The site in question mixes two kinds of chemistry. Leucine, isoleucine and alanine side chains lie beside threonines, an asparagine and basic residues, so a binder has to cover nonpolar surface while finding partners for any polar groups it cuts off from water. The target is a response regulator from Gammaproteobacteria, possibly just one domain of it, and the binder is an 82-residue miniprotein. Every structure here is computed, as is every verdict on binding; nothing is measured.

Target sequence: MPRVLTIEDDAVTGQEIVAELNSHGLDVDWADNGREGLAKAIAGGYDLITLDRMLPEVDGLTIVTTLRNLKIATPILMISALSDVDERVRGLRAGGDDYLTKPFASDEMAARVEVLLRRKQCAHDADSPAGGRPGAGPHHP

Starting binder: SFEARFRRIMRRLYRDVAEAGLAREAIEETAQRFLDVYKVLEPEFMRIFEEVAAEMKRELPEVAEAVGREFRRRLREVLARQ

Modelled complex:
């Protein structure tokens, strides 16, 4: 069962995200603040992160930048009320993998999550040899 | 766990600065990466940072000193703005 970390401080939005993703067979862990969210993302074990950019104590861009600077590659769907092109580009350049503006349709959010989960799986299966230890690569058919 | 994985990440970042030959940009980037974590995780970060820095002082003393100095300089700037 894929595990998703959802970082969202608004209780209504967070509950909506959790309910929708659970209905699609995803195991969602919900962090209602940036501090808990960053710590959980660093600890790892998630296949995808949904991240509200507008958190009360920290800009979600800071969380994305921090994770990427720590070489954590977990796919990130950014969710934000900031909808203009410049803000979307800024999110993607900071290391977000996709950007969804509020208000959003739950079906669209779930579809974007599914696409990112699929891309992660395809990247592992189809393409790059695992970066890492020389001479210790996994079996490849 | 968060702490174990974060310690491994921090140690790698110190070694990356050494591999870059202590380039000023590498020192500054690493200090900023630590500061970004501090801004979000304050108390947990400081204990872990101090412990890892002490460990790295044995292995990479010049890197540990340079990164630590730059981190503390940037931290003072952040605290002065609060």

On the target, the site comprises the helical residues Leu38, Ala39, Ile42, Ala43, Thr62, Thr65, Thr66, Arg68, Asn69 and Leu70, with Gly44, Lys71 and Ile72 in loops. The starting binder meets it with Phe2, Arg5, Phe6, Ile9 and Asp16 from its first helix, and Arg33, Asp36, Val37, Val40 and Leu41 from its second. Each mutant is compared with the parent sequence, meaning the best design so far, and all changes are in the binder.

Would swapping the parent sequence for the V40E mutant improve predicted binding? No, it is a large setback. Val40, in the binder's second helix, rests against the target's Leu38, but with glutamate there the complex cannot be modelled with confidence. A long, charged side chain probably suits this nonpolar neighbour poorly.

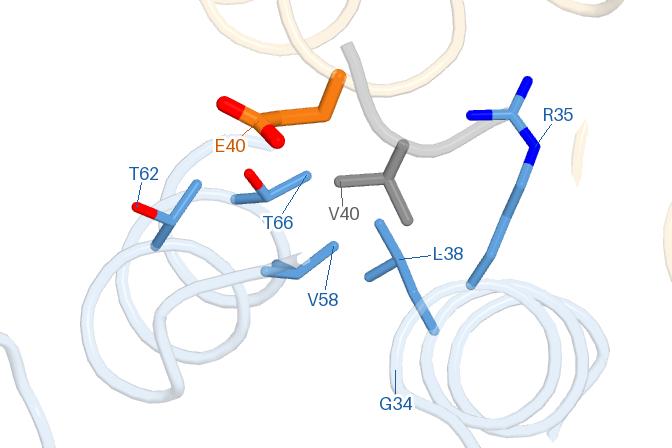
V40E near the target's Leu38, Thr62 and Thr66, with the old side chain gray, the new one orange and target residues blue. Here and below, any dashes link polar atoms that lie close in one sampled model; some don't hold up in repeat predictions, and the text doesn't count them.

Is V40T an upgrade? No, a predicted downgrade. Threonine is about the size of valine but carries a hydroxyl. It leaves the target's Leu38, touches Thr62 and hydrogen-bonds to Thr66, while the binder's Asp36 gains a hydrogen bond to the target's Asn69. The new polar contacts apparently do not repay the loss of a nonpolar one, so Val40 stays.

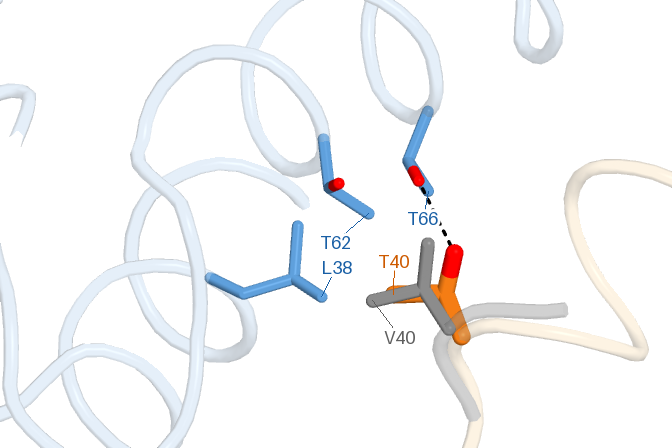
V40T with the target's Leu38, Thr62 and Thr66, the old binder overlaid on the new pose.

What does D36V do for binding? It is predicted to improve it. Asp36, in the second helix, lies against the target's Thr66, whereas valine leans on Asn69. The binder's Leu13 and Arg33 now both touch the target's Lys71, and Arg33 hydrogen-bonds to the backbone of the target's Arg68. Valine may be easier to bury than a carboxylate, letting the binder settle against this end of the site. D36V joins the parent sequence.

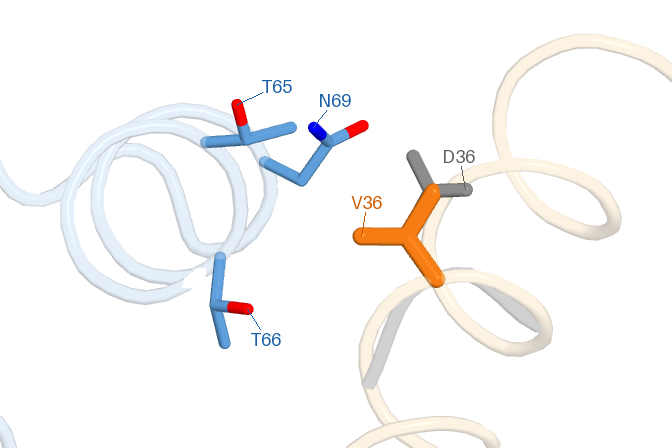
D36V with the target's Thr65, Thr66 and Asn69, the old binder overlaid on the new pose.

R5N: keep or toss? Keep; modelled binding improves. Arg5, in the first helix, hydrogen-bonds to the backbone of the target's Ile42 and touches both Ile42 and Ala43. Asparagine retains the hydrogen bond and the Ala43 contact, giving up the packing against Ile42. The contacts alone do not explain the gain, though a shorter side chain may lose less freedom in making the same bond. The parent sequence now carries D36V+R5N.

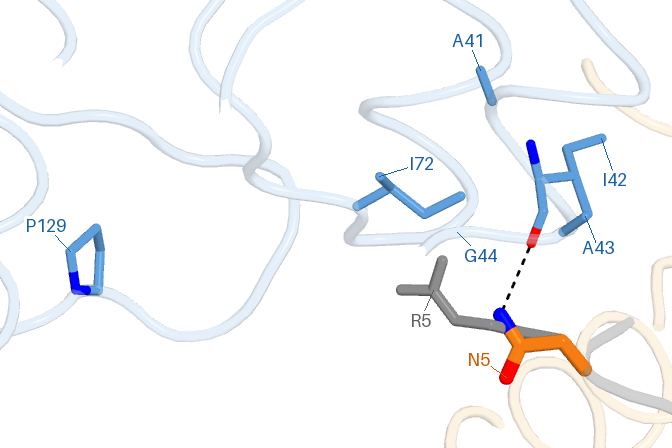
R5N beside the target's Ile42, Ala43 and Gly44.

Would moving to R33Q give a better predicted binder? No, it is a major step back. Arg33, in the second helix, hydrogen-bonds to the backbones of the target's Arg68 and Asn69 and lies along Asn69 and Lys71, despite sharing the lysine's charge. Glutamine keeps only the Asn69 interactions. Among other shifts, the binder's Asp16 loses its salt bridge to the target's Lys71, and a new touch there from the binder's Arg12 does not appear to compensate. Glutamine seems unable to span both backbone sites.

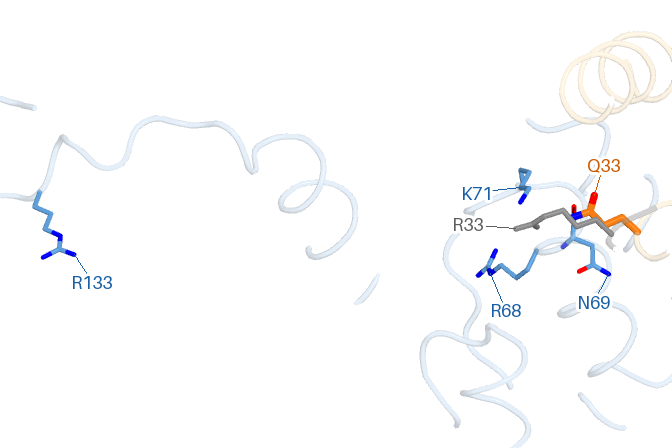
R33Q near the target's Arg68, Asn69 and Lys71.

Is Y14F+V40A an upgrade? Yes, a computed upgrade. Position 14, in the first helix, makes no steady contact with the target as either tyrosine or phenylalanine. Val40 by now only grazes the target's Leu38, Thr62 and Thr66, whereas alanine sits against Thr66. The binder's Val37 also gains contact with that threonine and its Leu41 with the target's Leu38, although its Glu42 leaves the target's Arg35. A smaller residue at 40 may let the helix lie closer, but the two changes come together and neither can take the credit alone. Both enter the parent sequence.

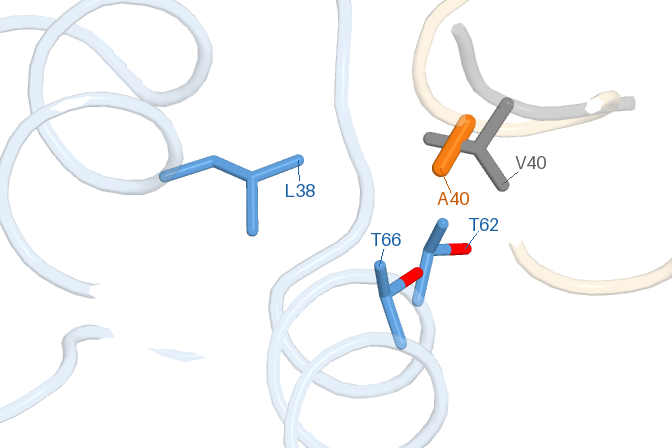
V40A with the target's Leu38, Thr62 and Thr66.

How does R33Y affect binding? It is predicted to impair it severely. With tyrosine in place of the arginine that bonds to the target's Arg68 and Asn69 backbones, no reliable binding arrangement emerges. A rigid ring with one hydroxyl is probably a poor substitute for a flexible chain ending in several hydrogen-bond donors.

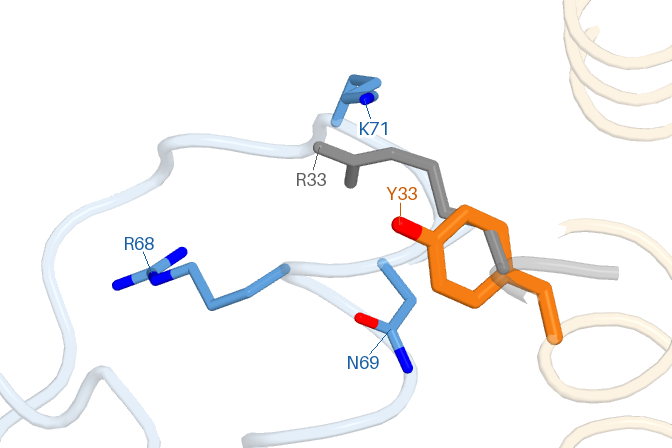
R33Y beside the target's Arg68, Asn69 and Lys71.

F2L: keep or toss? Toss; expected binding worsens. Phe2, at the start of the first helix, covers the target's Ala39 and Ile42, and leucine touches the same pair. The contacts therefore do not account for the decline, although the broader aromatic ring may cover this patch more fully.

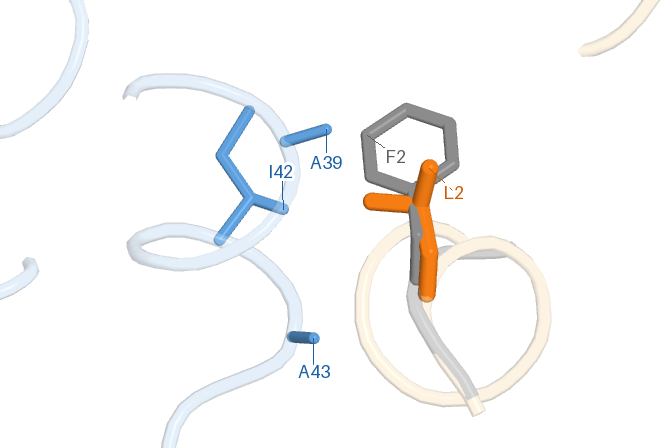
F2L against the target's Ala39, Ile42 and Ala43.

Would trading the parent sequence for F6Y+R33V help modelled binding? No, it is a large setback. Phe6, in the first helix, bridges the target's Ile42 and Leu70, while tyrosine reaches only Ile42. Val33 touches the target's Asn69 and Leu70, but its side chain cannot make arginine's hydrogen bonds. The binder's Leu13 and Asp16 both let go of the target's Lys71, and small gains elsewhere do not rescue the mutant. Either change, or both, could be responsible.

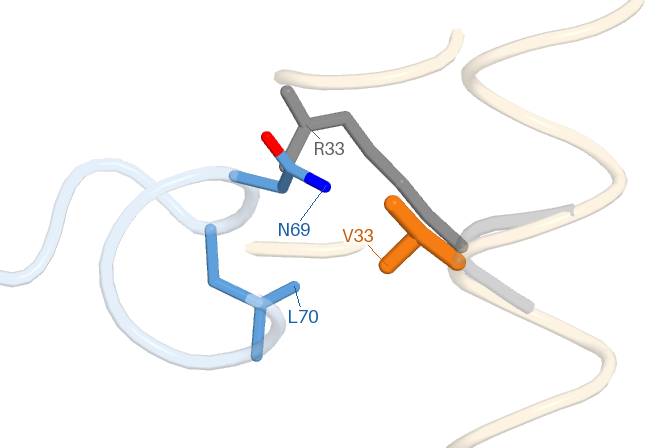
R33V with the target's Asn69 and Leu70, the old binder overlaid on the new pose.

Is A40G an upgrade? No, a steep predicted downgrade. The methyl group of Ala40 rests on the target's Thr66, and without it the binder finds no dependable placement. Glycine removes that contact and also tends to destabilise helices. Together with the earlier mutants, this suggests that position 40 needs a small nonpolar side chain, and that having none goes too far.

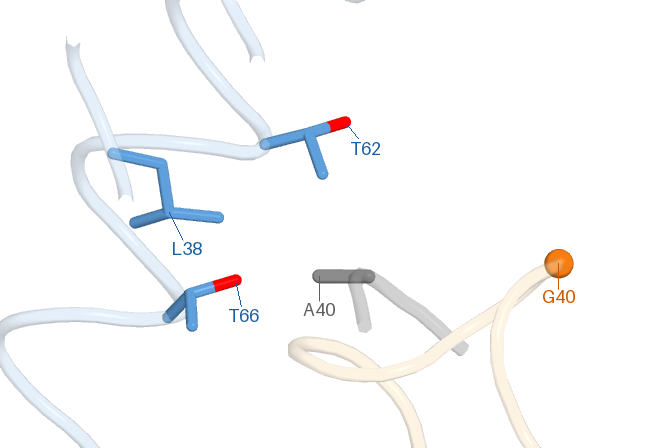
A40G overlaid on the parent's pose, near the target's Leu38, Thr62 and Thr66.

And R33L, what does it mean for binding? Computed binding falls sharply. Leucine touches the target's Thr66, Asn69 and Leu70 but forms neither of arginine's backbone hydrogen bonds. The first helix suffers too: the binder's Phe6 parts from the target's Leu70, and its Leu13 and Asp16 from the target's Lys71. Nonpolar packing at 33 does not seem to replace a polar anchor.

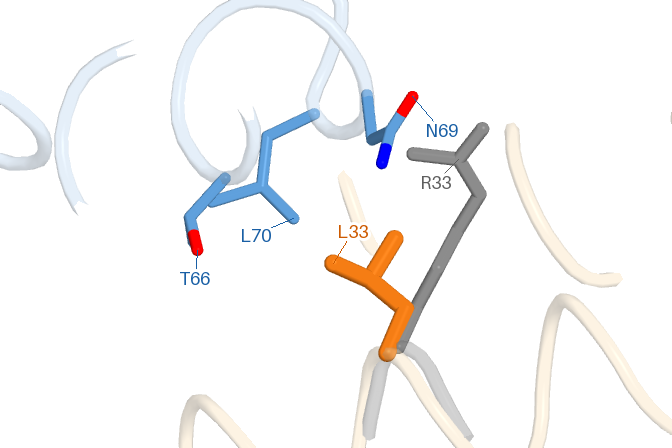
R33L with the target's Thr66, Asn69 and Leu70, the old binder overlaid on the new pose.

N5W: keep or toss? Toss; predicted binding is far worse. Asn5 hydrogen-bonds to the backbone of the target's Ile42 and touches Ala43, but the tryptophan mutant yields no trustworthy complex. Arginine is also large and can make that bond, so the likely trouble is the rigid bulk of the indole rather than size alone.

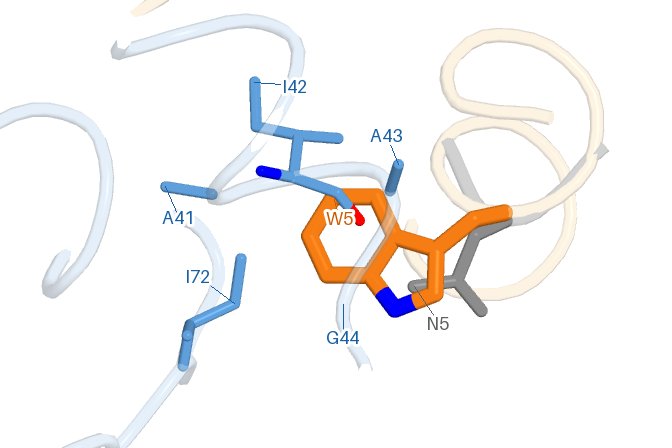
N5W overlaid on the parent's pose, near the target's Ile42, Ala43 and Gly44.

Would switching to the V37M mutant strengthen predicted binding? No, it is a serious setback. Val37, in the second helix, fits against the target's Thr66 and Leu70, and with methionine the binder's position becomes uncertain. Both side chains are nonpolar, which points to shape: the longer one may not fit where the helices meet.

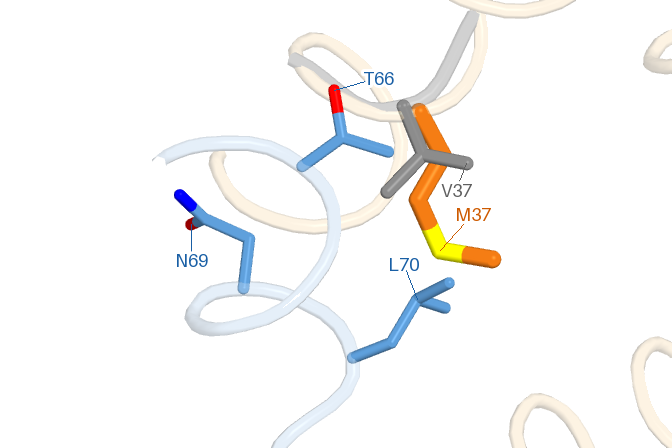
V37M overlaid on the parent's pose, near the target's Thr66, Asn69 and Leu70.

Is R33K an upgrade? No, it is computed to be a large downgrade. Lysine keeps the positive charge and still touches the target's Asn69, but loses both backbone hydrogen bonds and the packing against Lys71. The binder's Val36 also slips off the target's Asn69. Charge alone appears insufficient; what probably counts is the reach and geometry of arginine's guanidinium group.

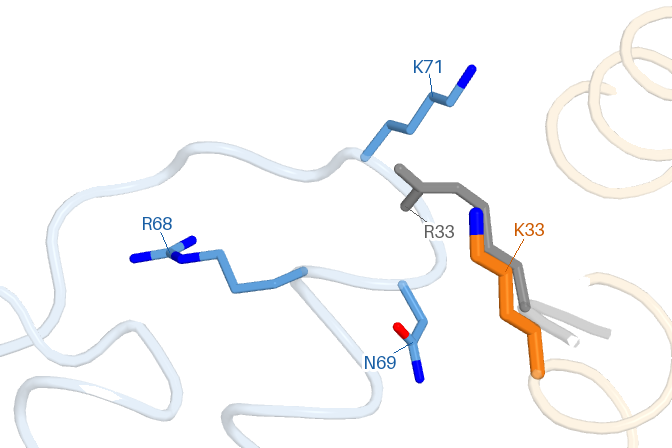
R33K beside the target's Arg68, Asn69 and Lys71.

What is the effect of F2Y+F6E on binding? A heavy predicted loss. Tyr2 covers the target's Ala39 and Ile42 just as phenylalanine does. Glu6, however, merely brushes the target's Ile42 and abandons Leu70. Putting a charge on this nonpolar patch is the more obvious suspect, though neither change is tested alone.

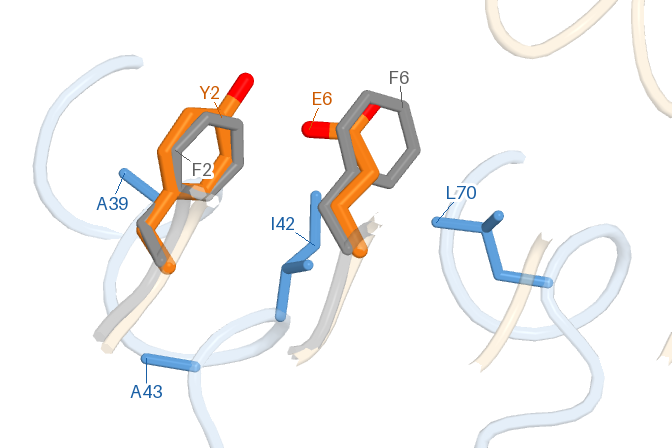
F2Y+F6E with the target's Ala39, Ile42, Ala43 and Leu70.

A40D: keep or toss? Toss; modelled binding worsens greatly. Where alanine simply touches the target's Thr66, aspartate hydrogen-bonds to it, contacts Thr62 and bonds through its own backbone to the target's Arg35. The added contacts probably fail to cover the cost of taking a carboxylate out of water, in keeping with the poor showing of glutamate and threonine here.

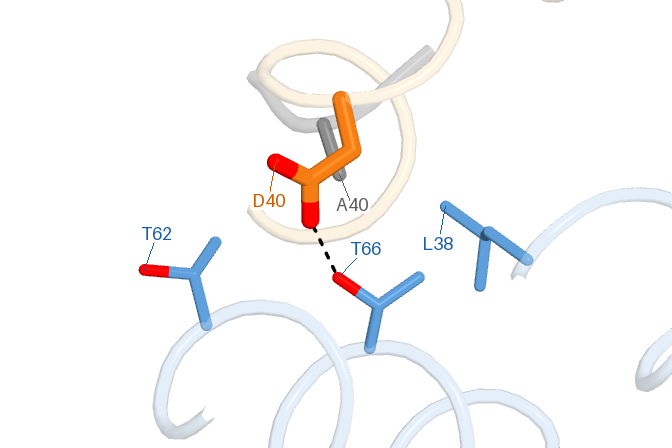
A40D with the target's Leu38, Thr62 and Thr66.

Would R33Q improve on the parent sequence now that it includes Y14F+V40A? No, the prediction is again a large setback. This time glutamine touches the target's Asn69 without either backbone hydrogen bond, and the binder's Ala40 picks up a backbone bond to the target's Arg35. The salt bridge from the binder's Asp16 is not lost here, which suggests that losing arginine's own interactions is damaging enough.

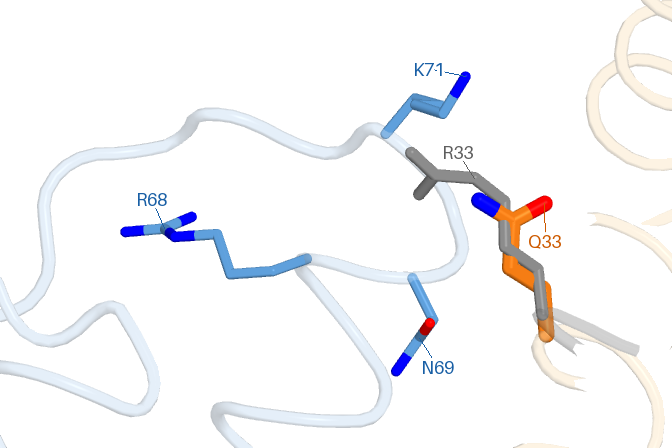
R33Q in the Y14F+V40A background, near the target's Arg68, Asn69 and Lys71.

Is V36Q an upgrade? No, an expected downgrade. Glutamine lies against the target's Asn69 just as valine does, so the contacts offer no clear reason. Since valine also outperforms aspartate, the position may favor a compact nonpolar side chain over a polar one.

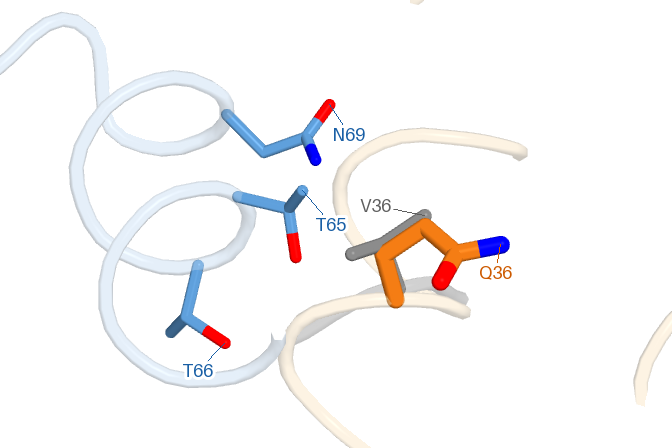
V36Q beside the target's Thr65, Thr66 and Asn69.

What does R33D do to binding? It is predicted to weaken it greatly. Aspartate touches and hydrogen-bonds to the target's Asn69 but loses arginine's backbone bonds. Despite minor new contacts, the binder's Phe6 leaves the target's Leu70, its Val36 leaves the target's Asn69, and its Asp16 loses the salt bridge to the target's Lys71. Reversing the charge next to that lysine might look attractive, yet a short carboxylate cannot donate hydrogen bonds to backbone carbonyls.

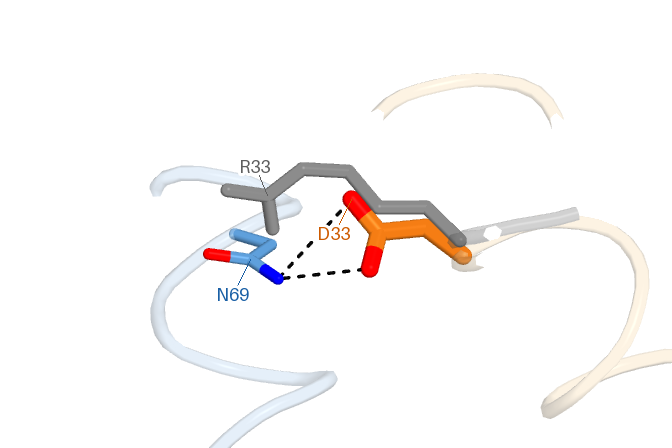
R33D with the target's Asn69, the old binder overlaid on the new pose.

The best design overall carries R5N+Y14F+D36V+V40A. It is predicted to bind far better than the starting binder, and its interface is modelled with confidence.

Final binder: SFEANFRRIMRRLFRDVAEAGLAREAIEETAQRFLVVYKALEPEFMRIFEEVAAEMKRELPEVAEAVGREFRRRLREVLARQ

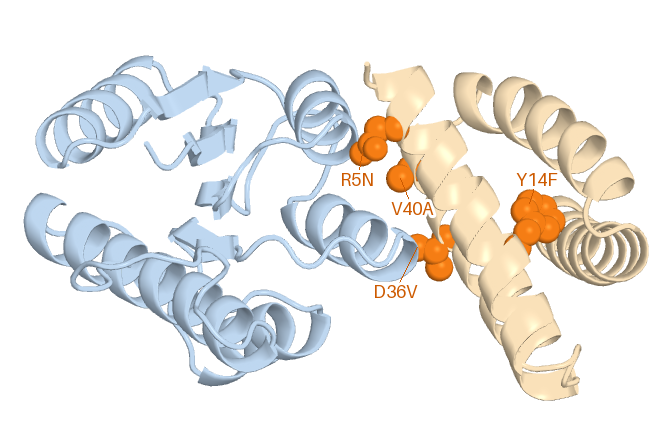
The whole final complex, with the target pale blue, the binder pale orange and side chains that differ from the start as orange spheres.

For this target, the predictions favor a nonpolar centre with well-placed hydrogen bonds at its edges. In the binder's first helix, they favor phenylalanine at 2, over the target's Ala39 and Ile42, and asparagine at 5, bonded to that isoleucine's backbone. The binder's Phe6 and Ile9 cover the target's Ile42, Leu70 and Ile72, while its Leu13 and Asp16 hold the target's Lys71. Of these four, only Phe6 is varied, and never alone.

In the second helix, the predictions strongly favor arginine at 33, reaching the backbones of the target's Arg68 and Asn69; every replacement tried fares far worse, even lysine. Beyond it they favor compact nonpolar residues: valine at 36 against the target's Asn69, valine at 37 against its Thr66 and Leu70, and alanine at 40 against its Thr66. The binder's untested Leu41 completes the face against the target's Leu38 and Ile42. The choices to avoid are polar or charged side chains at 36 and 40, glycine at 40, a longer chain at 37, a bulky ring at 5, a smaller side chain at 2 and probably a charge at 6, even where a substitution offers an extra hydrogen bond.